Engineer: The target is the bacterial ribonuclease VapC: MKYLLDTNIVAYIIKKRPLEVLHKLQSLDWTEIAISSIVVAELWYGVEKSQLKEQNKTALEAFLRPFTVLDFDTQAAEAYASIRADLESKGKIIGANDLLISAHALSHGLILVTNNTKEFDRVGGLQIENWITNE

The starting antibody Fv, numbered sequentially along its heavy (H:) and light (L:) chains, is: VH: QVQLQESGPGLVKPSQTLSLTCSFSGFSLSTDKIGVGWIRQPSGKGLEWLAHITWNDDKSYNPSLKSRLTISKDTSKNQVSLKITSVTAADTAVYFCAHLDYRFGAFDYWGQGTLVTVSS VL: DIQMTQSTSSLSASVGDRVTITCRASQSIEYYLNWYQQKPGKAVKLLIYVAFKLHSGVPSRFSGSGSGTDYTLTISSLQQEDFATYFCQQAFNTPYTFGQGTKLEIK

Folding the sequences together gives this model.
Amino acid sequence: MKYLLDTNIVAYIIKKRPLEVLHKLQSLDWTEIAISSIVVAELWYGVEKSQLKEQNKTALEAFLRPFTVLDFDTQAAEAYASIRADLESKGKIIGANDLLISAHALSHGLILVTNNTKEFDRVGGLQIENWITNE
Amino acid sequence: QVQLQESGPGLVKPSQTLSLTCSFSGFSLSTDKIGVGWIRQPSGKGLEWLAHITWNDDKSYNPSLKSRLTISKDTSKNQVSLKITSVTAADTAVYFCAHLDYRFGAFDYWGQGTLVTVSS
Amino acid sequence: DIQMTQSTSSLSASVGDRVTITCRASQSIEYYLNWYQQKPGKAVKLLIYVAFKLHSGVPSRFSGSGSGTDYTLTISSLQQEDFATYFCQQAFNTPYTFGQGTKLEIK
Repeated sequence: MKYLLDTNIVAYIIKKRPLEVLHKLQSLDWTEIAISSIVVAELWYGVEKSQLKEQNKTALEAFLRPFTVLDFDTQAAEAYASIRADLESKGKIIGANDLLISAHALSHGLILVTNNTKEFDRVGGLQIENWITNE
Repeated sequence: QVQLQESGPGLVKPSQTLSLTCSFSGFSLSTDKIGVGWIRQPSGKGLEWLAHITWNDDKSYNPSLKSRLTISKDTSKNQVSLKITSVTAADTAVYFCAHLDYRFGAFDYWGQGTLVTVSS
Repeated sequence: DIQMTQSTSSLSASVGDRVTITCRASQSIEYYLNWYQQKPGKAVKLLIYVAFKLHSGVPSRFSGSGSGTDYTLTISSLQQEDFATYFCQQAFNTPYTFGQGTKLEIK
């Protein structure tokens, strides 16, 4: 287990754009890729709001099948509390779901895959990769 | 070494029940994200998926034969069984069992197959 | 049920040729497409899974591509041992379904 994907990266893979994200995914061992239950919740919310609910549900189930979904457990909750307190003491808050996802990645020692590097760079100790190449 | 071997009756009369056993080694059906499936091939024809059973005892059947199929496993004996009731000449085929990587729905290791002929 | 169509049932080629075998699904299958090789009297072999990944021990001259409904298997330089029947199979939904096969024969 090496990578945790954020919501936007999953959306890019499902929509097959940009292609560099898909090509990176194709080069990796998919047994090393995890998805947070927090991200899964965001993805299912998107399905529930969509006009093509059954089609989008089927696509999401198919996407998730080869990857490990990690439940947000008490160790992640402890990491969340620590990170939140640290960021608040520095006046550097990030979005609520992004904070949960960061804590989840840290609690498992995973690399967070995201294109929103500026927001997640604020989280101390978090390893980040951006699969959308900007050179 | 993953190995699978089918055993069956060879010849079955119409209306009888066809019983097949897959014996395997080199993996355990208790291992996460795996299964064993049954695929058949009539002479000179394509492949037809029949059923599979997974590590967590989830069973899937081809709906075209569902009322006639029963799949079961014995994890301690490394065996998977398939029964097909009320057979006809259309059930004459080579029957394969195969290791299933459930993550991808891929049958990555196959037995050699066993011929079953339905004839009066 | 998802129908898999291999439009070519038989293909003749020579050693050294680049060969392409196509497979079409009746609906999008999201890369859940596997390729198999079958030779008479031999166990079926998995070649490619999830449209593009090479199974262990499969030579690098085999490759897979495609998306949505249209998928291809390519053999970049055909070898004597590659004359066989090739099947695609979707694993997007049960029932898993196979194409009818493409037999690759010596020209």

Analyst: Every structure and binding effect we discuss is a computed prediction, not a measurement.

Engineer: Should I expect H:Phe104Tyr with L:Phe52Met to leave binding intact, or change it?

Analyst: Expect a change for the worse. In the parent, our best design so far, H:Phe104 rests against target Trp30 and Pro66, and L:Phe52 against target Gln26 and Trp30. The mutant cannot be placed reliably on the target, so I can only infer that the added hydroxyl or the lost ring disturbs this packing.

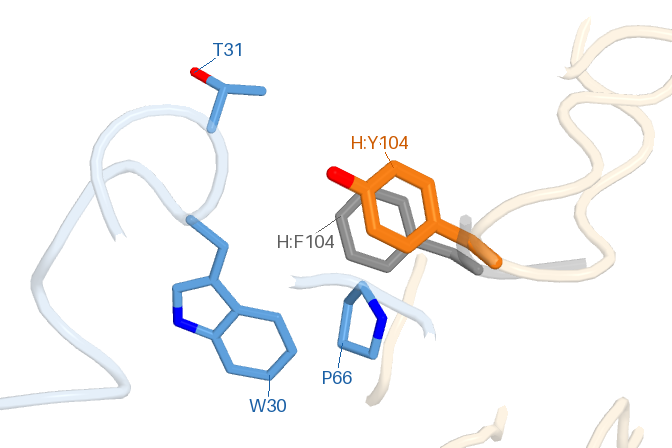
H:Phe104Tyr beside target Trp30, Thr31 and Pro66, with the old side chain gray, the new one orange and target residues blue. Each close-up shows one of several predicted models, with close polar atoms joined by dashes; the text goes by what most predictions agree on, which may be fewer bonds.

Engineer: Relative to the parent, would H:Arg103Lys with L:Phe52Leu raise or lower predicted binding?

Analyst: Lower it, most likely. H:Arg103 touches target Pro66, and its backbone hydrogen-bonds to target Arg65. Lysine keeps the charge and leucine stays hydrophobic, so side-chain shape may matter at one or both sites, but the mutant's position is too uncertain to tell.

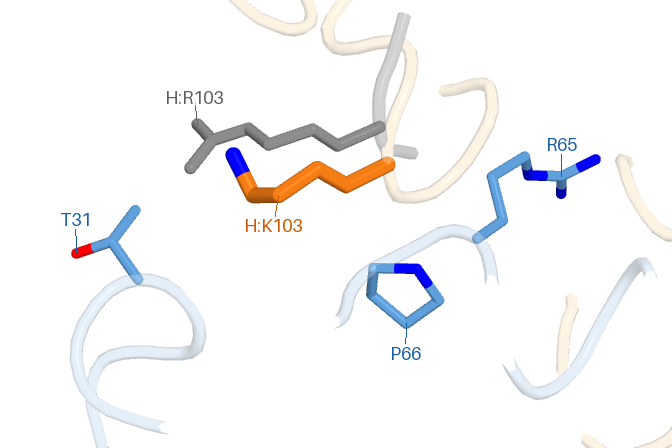
H:Arg103Lys with target Thr31, Arg65 and Pro66.

Engineer: Judge L:Phe52Pro with L:Phe92Met: does binding drop?

Analyst: Yes, it is predicted to drop. The mutant gives up the L:Phe92 ring on target Thr58 and Ala62, and the L:Phe52 ring on target Gln26 and Trp30. Proline might also strain its loop, though no dependable complex emerges to show that.

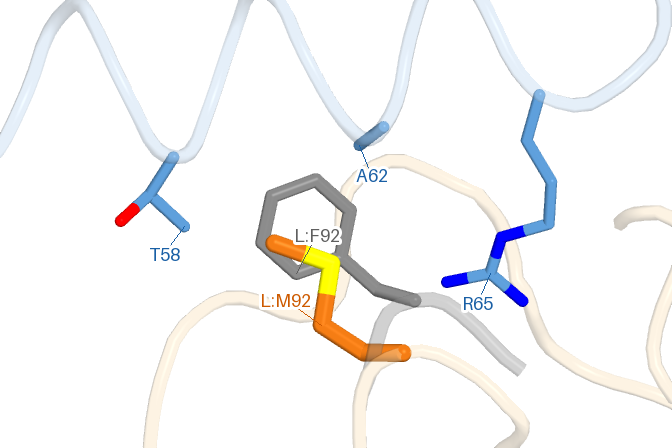
L:Phe92Met with target Thr58, Ala62 and Arg65.

Engineer: Should I expect L:Tyr32Phe with L:Val50Met to preserve binding, or alter it?

Analyst: Expect it to improve, and this mutant becomes the parent. Without the hydroxyl, L:Phe32 loses a hydrogen bond to the backbone of target Ala62, but it still lies against Ala62 and Arg65 and now reaches Pro66. L:Met50 meets target Trp30 as valine does, and H:Tyr102 settles against target Arg65. The added packing may outweigh the lost bond, though neither change can take the credit alone.

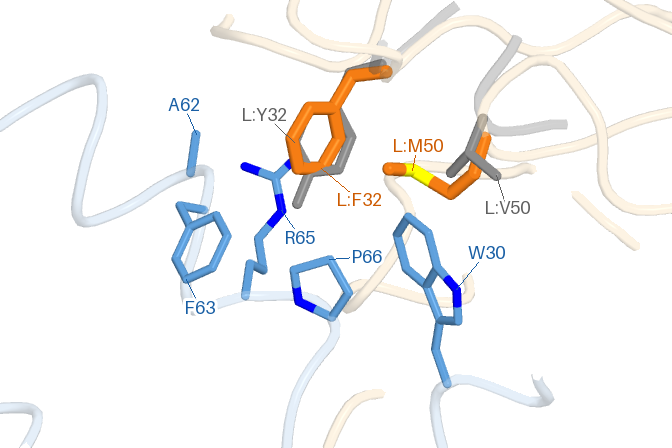
L:Tyr32Phe and L:Val50Met with target Trp30, Ala62, Phe63, Arg65 and Pro66.

Engineer: Would H:Tyr102Asp with L:Ala91Arg be expected to raise or lower binding?

Analyst: Lower it, and by a lot. Both parent residues hydrogen-bond to target Arg65 through their backbones, and the tyrosine also leans on it. The mutant has no trustworthy placement. Plausibly, aspartate removes that packing, while arginine in place of a small alanine crowds and repels the target's arginine.

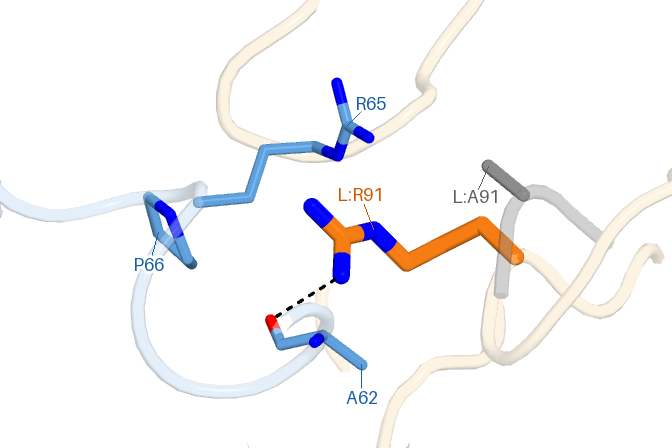
L:Ala91Arg with target Ala62, Arg65 and Pro66.

Engineer: Take H:Arg103Val with L:Phe32Leu: does binding drop?

Analyst: Yes, predicted binding drops sharply. In this parent, H:Arg103 and L:Phe32 both press against target Arg65 and Pro66, and the ring also covers Ala62. The smaller, branched replacements may not span that surface, but their contacts cannot be modelled with confidence.

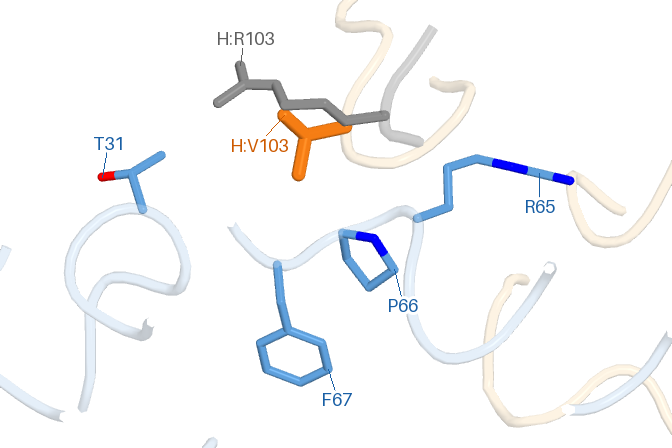
H:Arg103Val with target Thr31, Arg65, Pro66 and Phe67.

Engineer: Should H:Tyr102Ile with H:Arg103Asp leave binding intact, or change it?

Analyst: The prediction is a large change for the worse. Both parent residues lie against target Arg65 and hydrogen-bond to it through their backbones. Aspartate might seem a natural partner for arginine, yet no convincing bound arrangement appears. I suspect the loop's shape counts for more than an opposite charge.

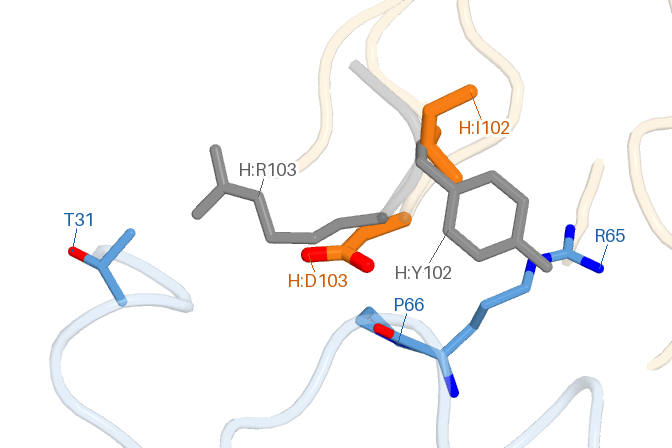
H:Arg103Asp and H:Tyr102Ile with target Thr31, Arg65 and Pro66.

Engineer: Against the parent, would H:Tyr102Phe with L:Tyr31Ile raise or lower predicted binding?

Analyst: Lower it, most likely. H:Phe102 only grazes target Arg65, without the tyrosine's packing or backbone hydrogen bond. L:Tyr31 sits against target Leu22, whereas isoleucine just brushes Trp30. Next door, L:Glu30 gains contact with target Ala62 but loses its salt bridge to Lys16. Any of these losses could contribute.

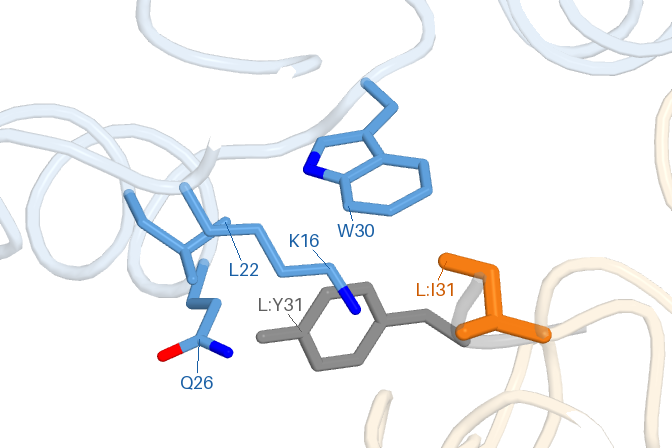
L:Tyr31Ile with target Lys16, Leu22, Gln26 and Trp30.

Engineer: Judge L:Phe32Leu with L:Ala91Gly: does binding fall?

Analyst: Yes, computed binding falls steeply. L:Leu32 keeps target Ala62 but lets go of Arg65 and Pro66, and the salt bridge from L:Glu30 to target Lys16 disappears. L:Gly91 retains the backbone bond to target Arg65. Leucine seems to cover too little of the patch, although glycine's flexibility may add to the cost.

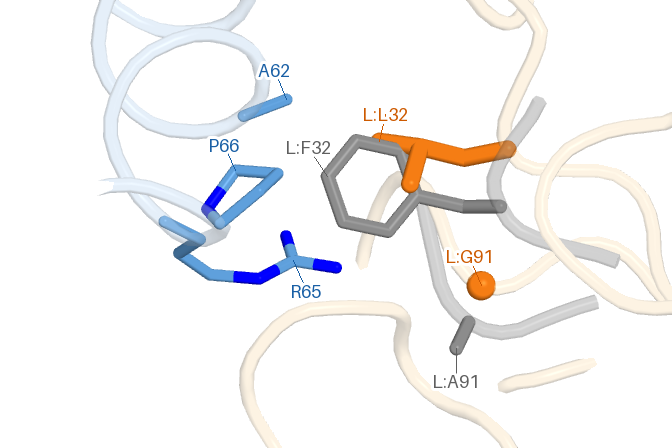
L:Phe32Leu and L:Ala91Gly with target Ala62, Arg65 and Pro66.

Engineer: Should I expect L:Glu30Leu with L:Tyr31Val to leave binding as it is, or change it?

Analyst: Expect a change for the better, and both carry forward into the parent. L:Leu30 trades the salt bridge with target Lys16 for packing against that residue, while L:Val31 makes only faint contact with target Leu22. L:Lys53 also loses its hydrogen bond to the backbone of target Gln26. These contacts don't readily explain the gain. Perhaps the salt bridge is worth little, since charged groups pay to shed water.

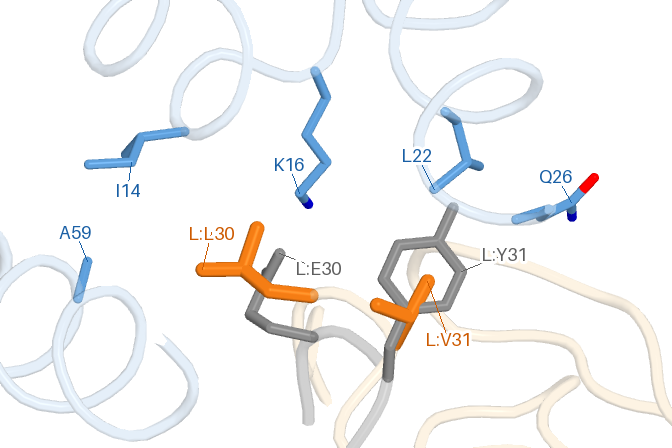
L:Glu30Leu and L:Tyr31Val with target Ile14, Lys16, Leu22, Gln26 and Ala59.

Engineer: Would L:Val31Ile with L:Lys53Phe be expected to raise or lower binding?

Analyst: Lower it, most likely. L:Ile31 skims target Leu22 much as valine does. L:Phe53 lies against target Leu25, Gln26 and Trp30, but cannot make lysine's hydrogen bond to the Leu28 backbone. Target Trp30 gains H:Phe104 and loses L:Phe52, and L:Phe32 reaches target Phe63. The extra packing apparently fails to repay what is lost.

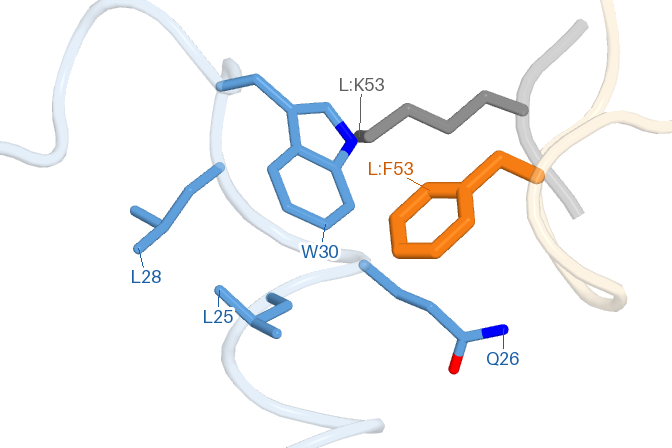
L:Lys53Phe with target Leu25, Gln26, Leu28 and Trp30.

Engineer: Consider L:Lys53Leu with L:Tyr96Glu: does binding drop?

Analyst: Yes, a large drop is predicted. L:Leu53 touches target Gln26 and Trp30 but lacks the bond to Leu28, and L:Phe52 again comes off target Trp30. L:Tyr96 has only a glancing contact with target Arg65, and glutamate finds no steady partner on the target. An unpaired charge may compound the missing hydrogen bond.

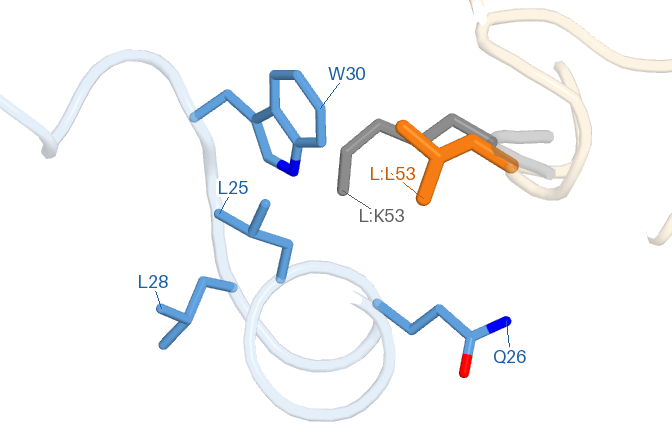
L:Lys53Leu with target Leu25, Gln26, Leu28 and Trp30.

Engineer: Should L:Lys53Phe with L:Ala91Gly preserve binding, or alter it?

Analyst: Modelled binding gets far worse. L:Phe53 again swaps the bond to target Leu28 for broader packing, and H:Phe104 replaces L:Phe52 on target Trp30. L:Gly91 still bonds to target Arg65, so the contacts don't clearly explain why this loss exceeds that of the earlier L:Lys53Phe mutant. Both glycine mutants fare very poorly, hinting that alanine steadies the loop.

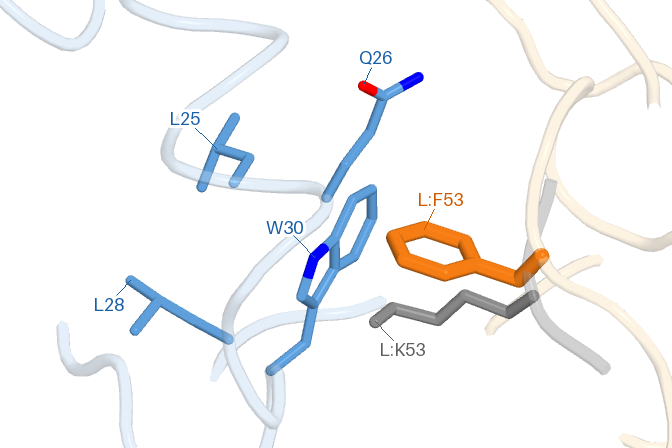
L:Lys53Phe among target Leu25, Gln26, Leu28 and Trp30.

Engineer: Relative to the parent, would L:Val31Leu with L:Lys53Ser raise or lower predicted binding?

Analyst: Probably lower it. L:Leu31 has no lasting contact with the target. L:Ser53 hydrogen-bonds to target Trp30, but gives up lysine's packing there and its bond to Leu28. H:Phe104 gains target Trp30 and L:Phe32 gains target Phe63, apparently without making up the difference. Serine may be too short to do lysine's job.

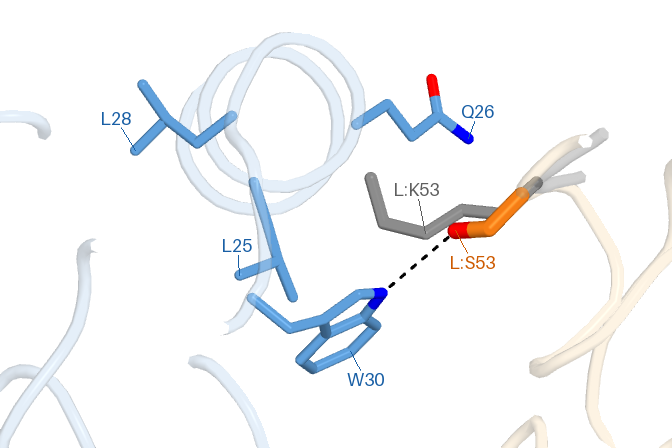
L:Lys53Ser with target Leu25, Gln26, Leu28 and Trp30.

Engineer: Judge L:Met50Val with L:Phe52Thr: does binding drop?

Analyst: No, predicted binding climbs a long way, and this becomes the parent. L:Val50, the starting residue, keeps the contact with target Trp30, while L:Thr52 leaves Trp30 and scarcely meets Gln26. Elsewhere, L:Lys53 regains its bond to the target Gln26 backbone, H:Arg103 picks up target Pro66, and L:Phe32 exchanges target Arg65 for Phe63. Less bulk may let the neighbors seat better, though I can't separate the two changes. Size cannot be the whole story, since the earlier mutants replacing L:Phe52, each with a different companion change, fare worse.

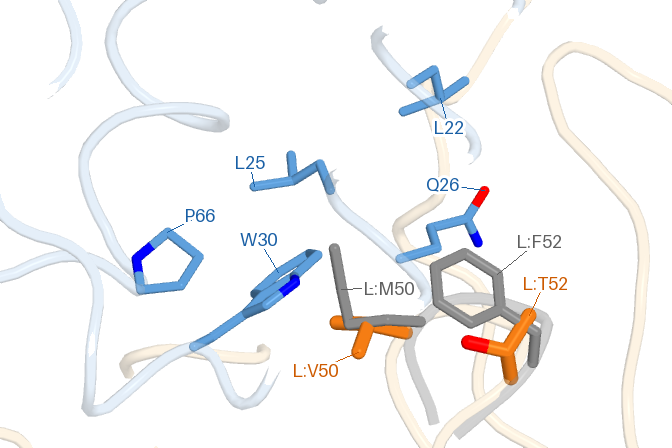
L:Phe52Thr and L:Met50Val with target Leu22, Leu25, Gln26, Trp30 and Pro66.

Engineer: Should I expect H:Arg103Gln with L:Phe32Ile to leave binding intact, or change it?

Analyst: Expect it to get much worse. H:Arg103 and L:Phe32 share target Pro66, and the ring also covers Ala62 and Phe63. No reliable fit is found for the mutant. Isoleucine may be a poor substitute for a flat ring, and glutamine lacks arginine's reach and charge.

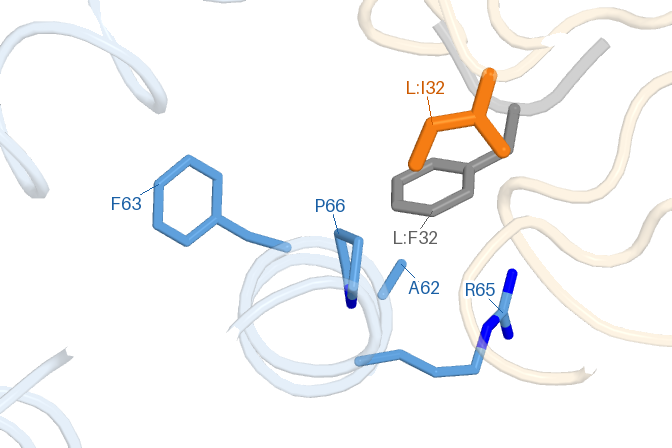
L:Phe32Ile with target Ala62, Phe63, Arg65 and Pro66.

Engineer: Would H:Arg103Phe with L:Phe32Tyr be expected to raise or lower binding?

Analyst: Lower it greatly. The same parent contacts around target Pro66 are at stake, and how the mutant sits is unresolved. Tyrosine fits in the starting design, which casts suspicion on the rigid ring of H:Phe103. Still, the restored hydroxyl might be unwelcome now that this light-chain position lies against target Phe63.

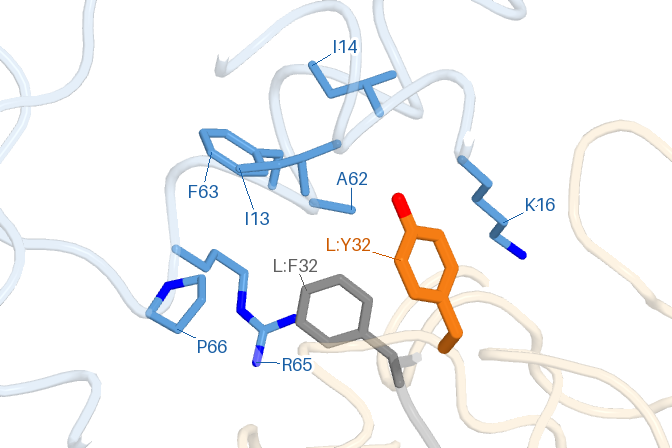
L:Phe32Tyr with target Ile14, Lys16, Ala62, Phe63, Arg65 and Pro66.

Engineer: Which design comes out best overall?

Analyst: The one carrying L:Glu30Leu, L:Tyr31Val, L:Tyr32Phe and L:Phe52Thr, with the heavy chain unchanged. Its interface is modelled with confidence, and it is predicted to bind far better than the start. Its sequence is: VH: QVQLQESGPGLVKPSQTLSLTCSFSGFSLSTDKIGVGWIRQPSGKGLEWLAHITWNDDKSYNPSLKSRLTISKDTSKNQVSLKITSVTAADTAVYFCAHLDYRFGAFDYWGQGTLVTVSS VL: DIQMTQSTSSLSASVGDRVTITCRASQSILVFLNWYQQKPGKAVKLLIYVATKLHSGVPSRFSGSGSGTDYTLTISSLQQEDFATYFCQQAFNTPYTFGQGTKLEIK

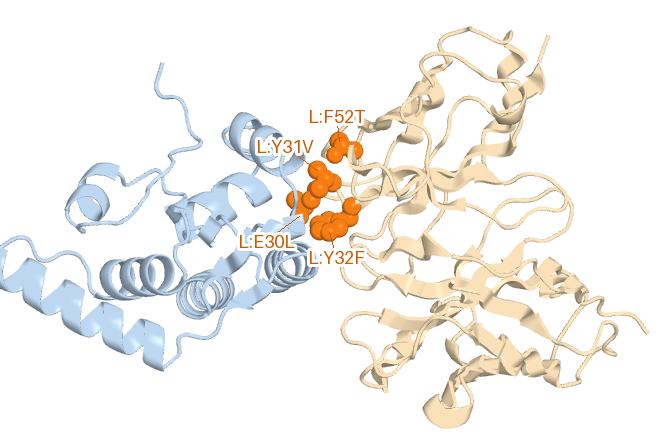
The whole final complex, with the target pale blue, the binder pale orange and side chains that differ from the start as orange spheres.

Engineer: What does this target want from a binder?

Analyst: The predictions favor nonpolar packing held in place by hydrogen bonds involving backbone atoms. Since the changes come in pairs, preferences at single positions are inferences.

Target Ala62, Phe63 and Pro66 suit the flat ring of L:Phe32, with the long H:Arg103 and aromatic H:Phe104 also against Pro66. Target Arg65 takes backbone hydrogen bonds from the small L:Ala91 and from H:Tyr102, which also lies against it. Nearby, L:Phe92 covers target Thr58, Ala59 and Ala62, and L:Asn93 joins it on Thr58.

Around target Trp30, the favored combination is compact L:Val50 and L:Thr52 beside L:Lys53, whose long chain rests on the tryptophan while its amine bonds to the target backbone at Gln26 and Leu28. Aliphatic residues also do well as L:Leu30, which ends up on target Ile14, and L:Val31, on target Leu22 and Gln26.

The predictions disfavor mutants that make L:Phe32 aliphatic, replace H:Tyr102, H:Arg103 or L:Lys53, or turn L:Ala91 into glycine or arginine. They also give no support to adding acidic residues just because target Arg65 is close.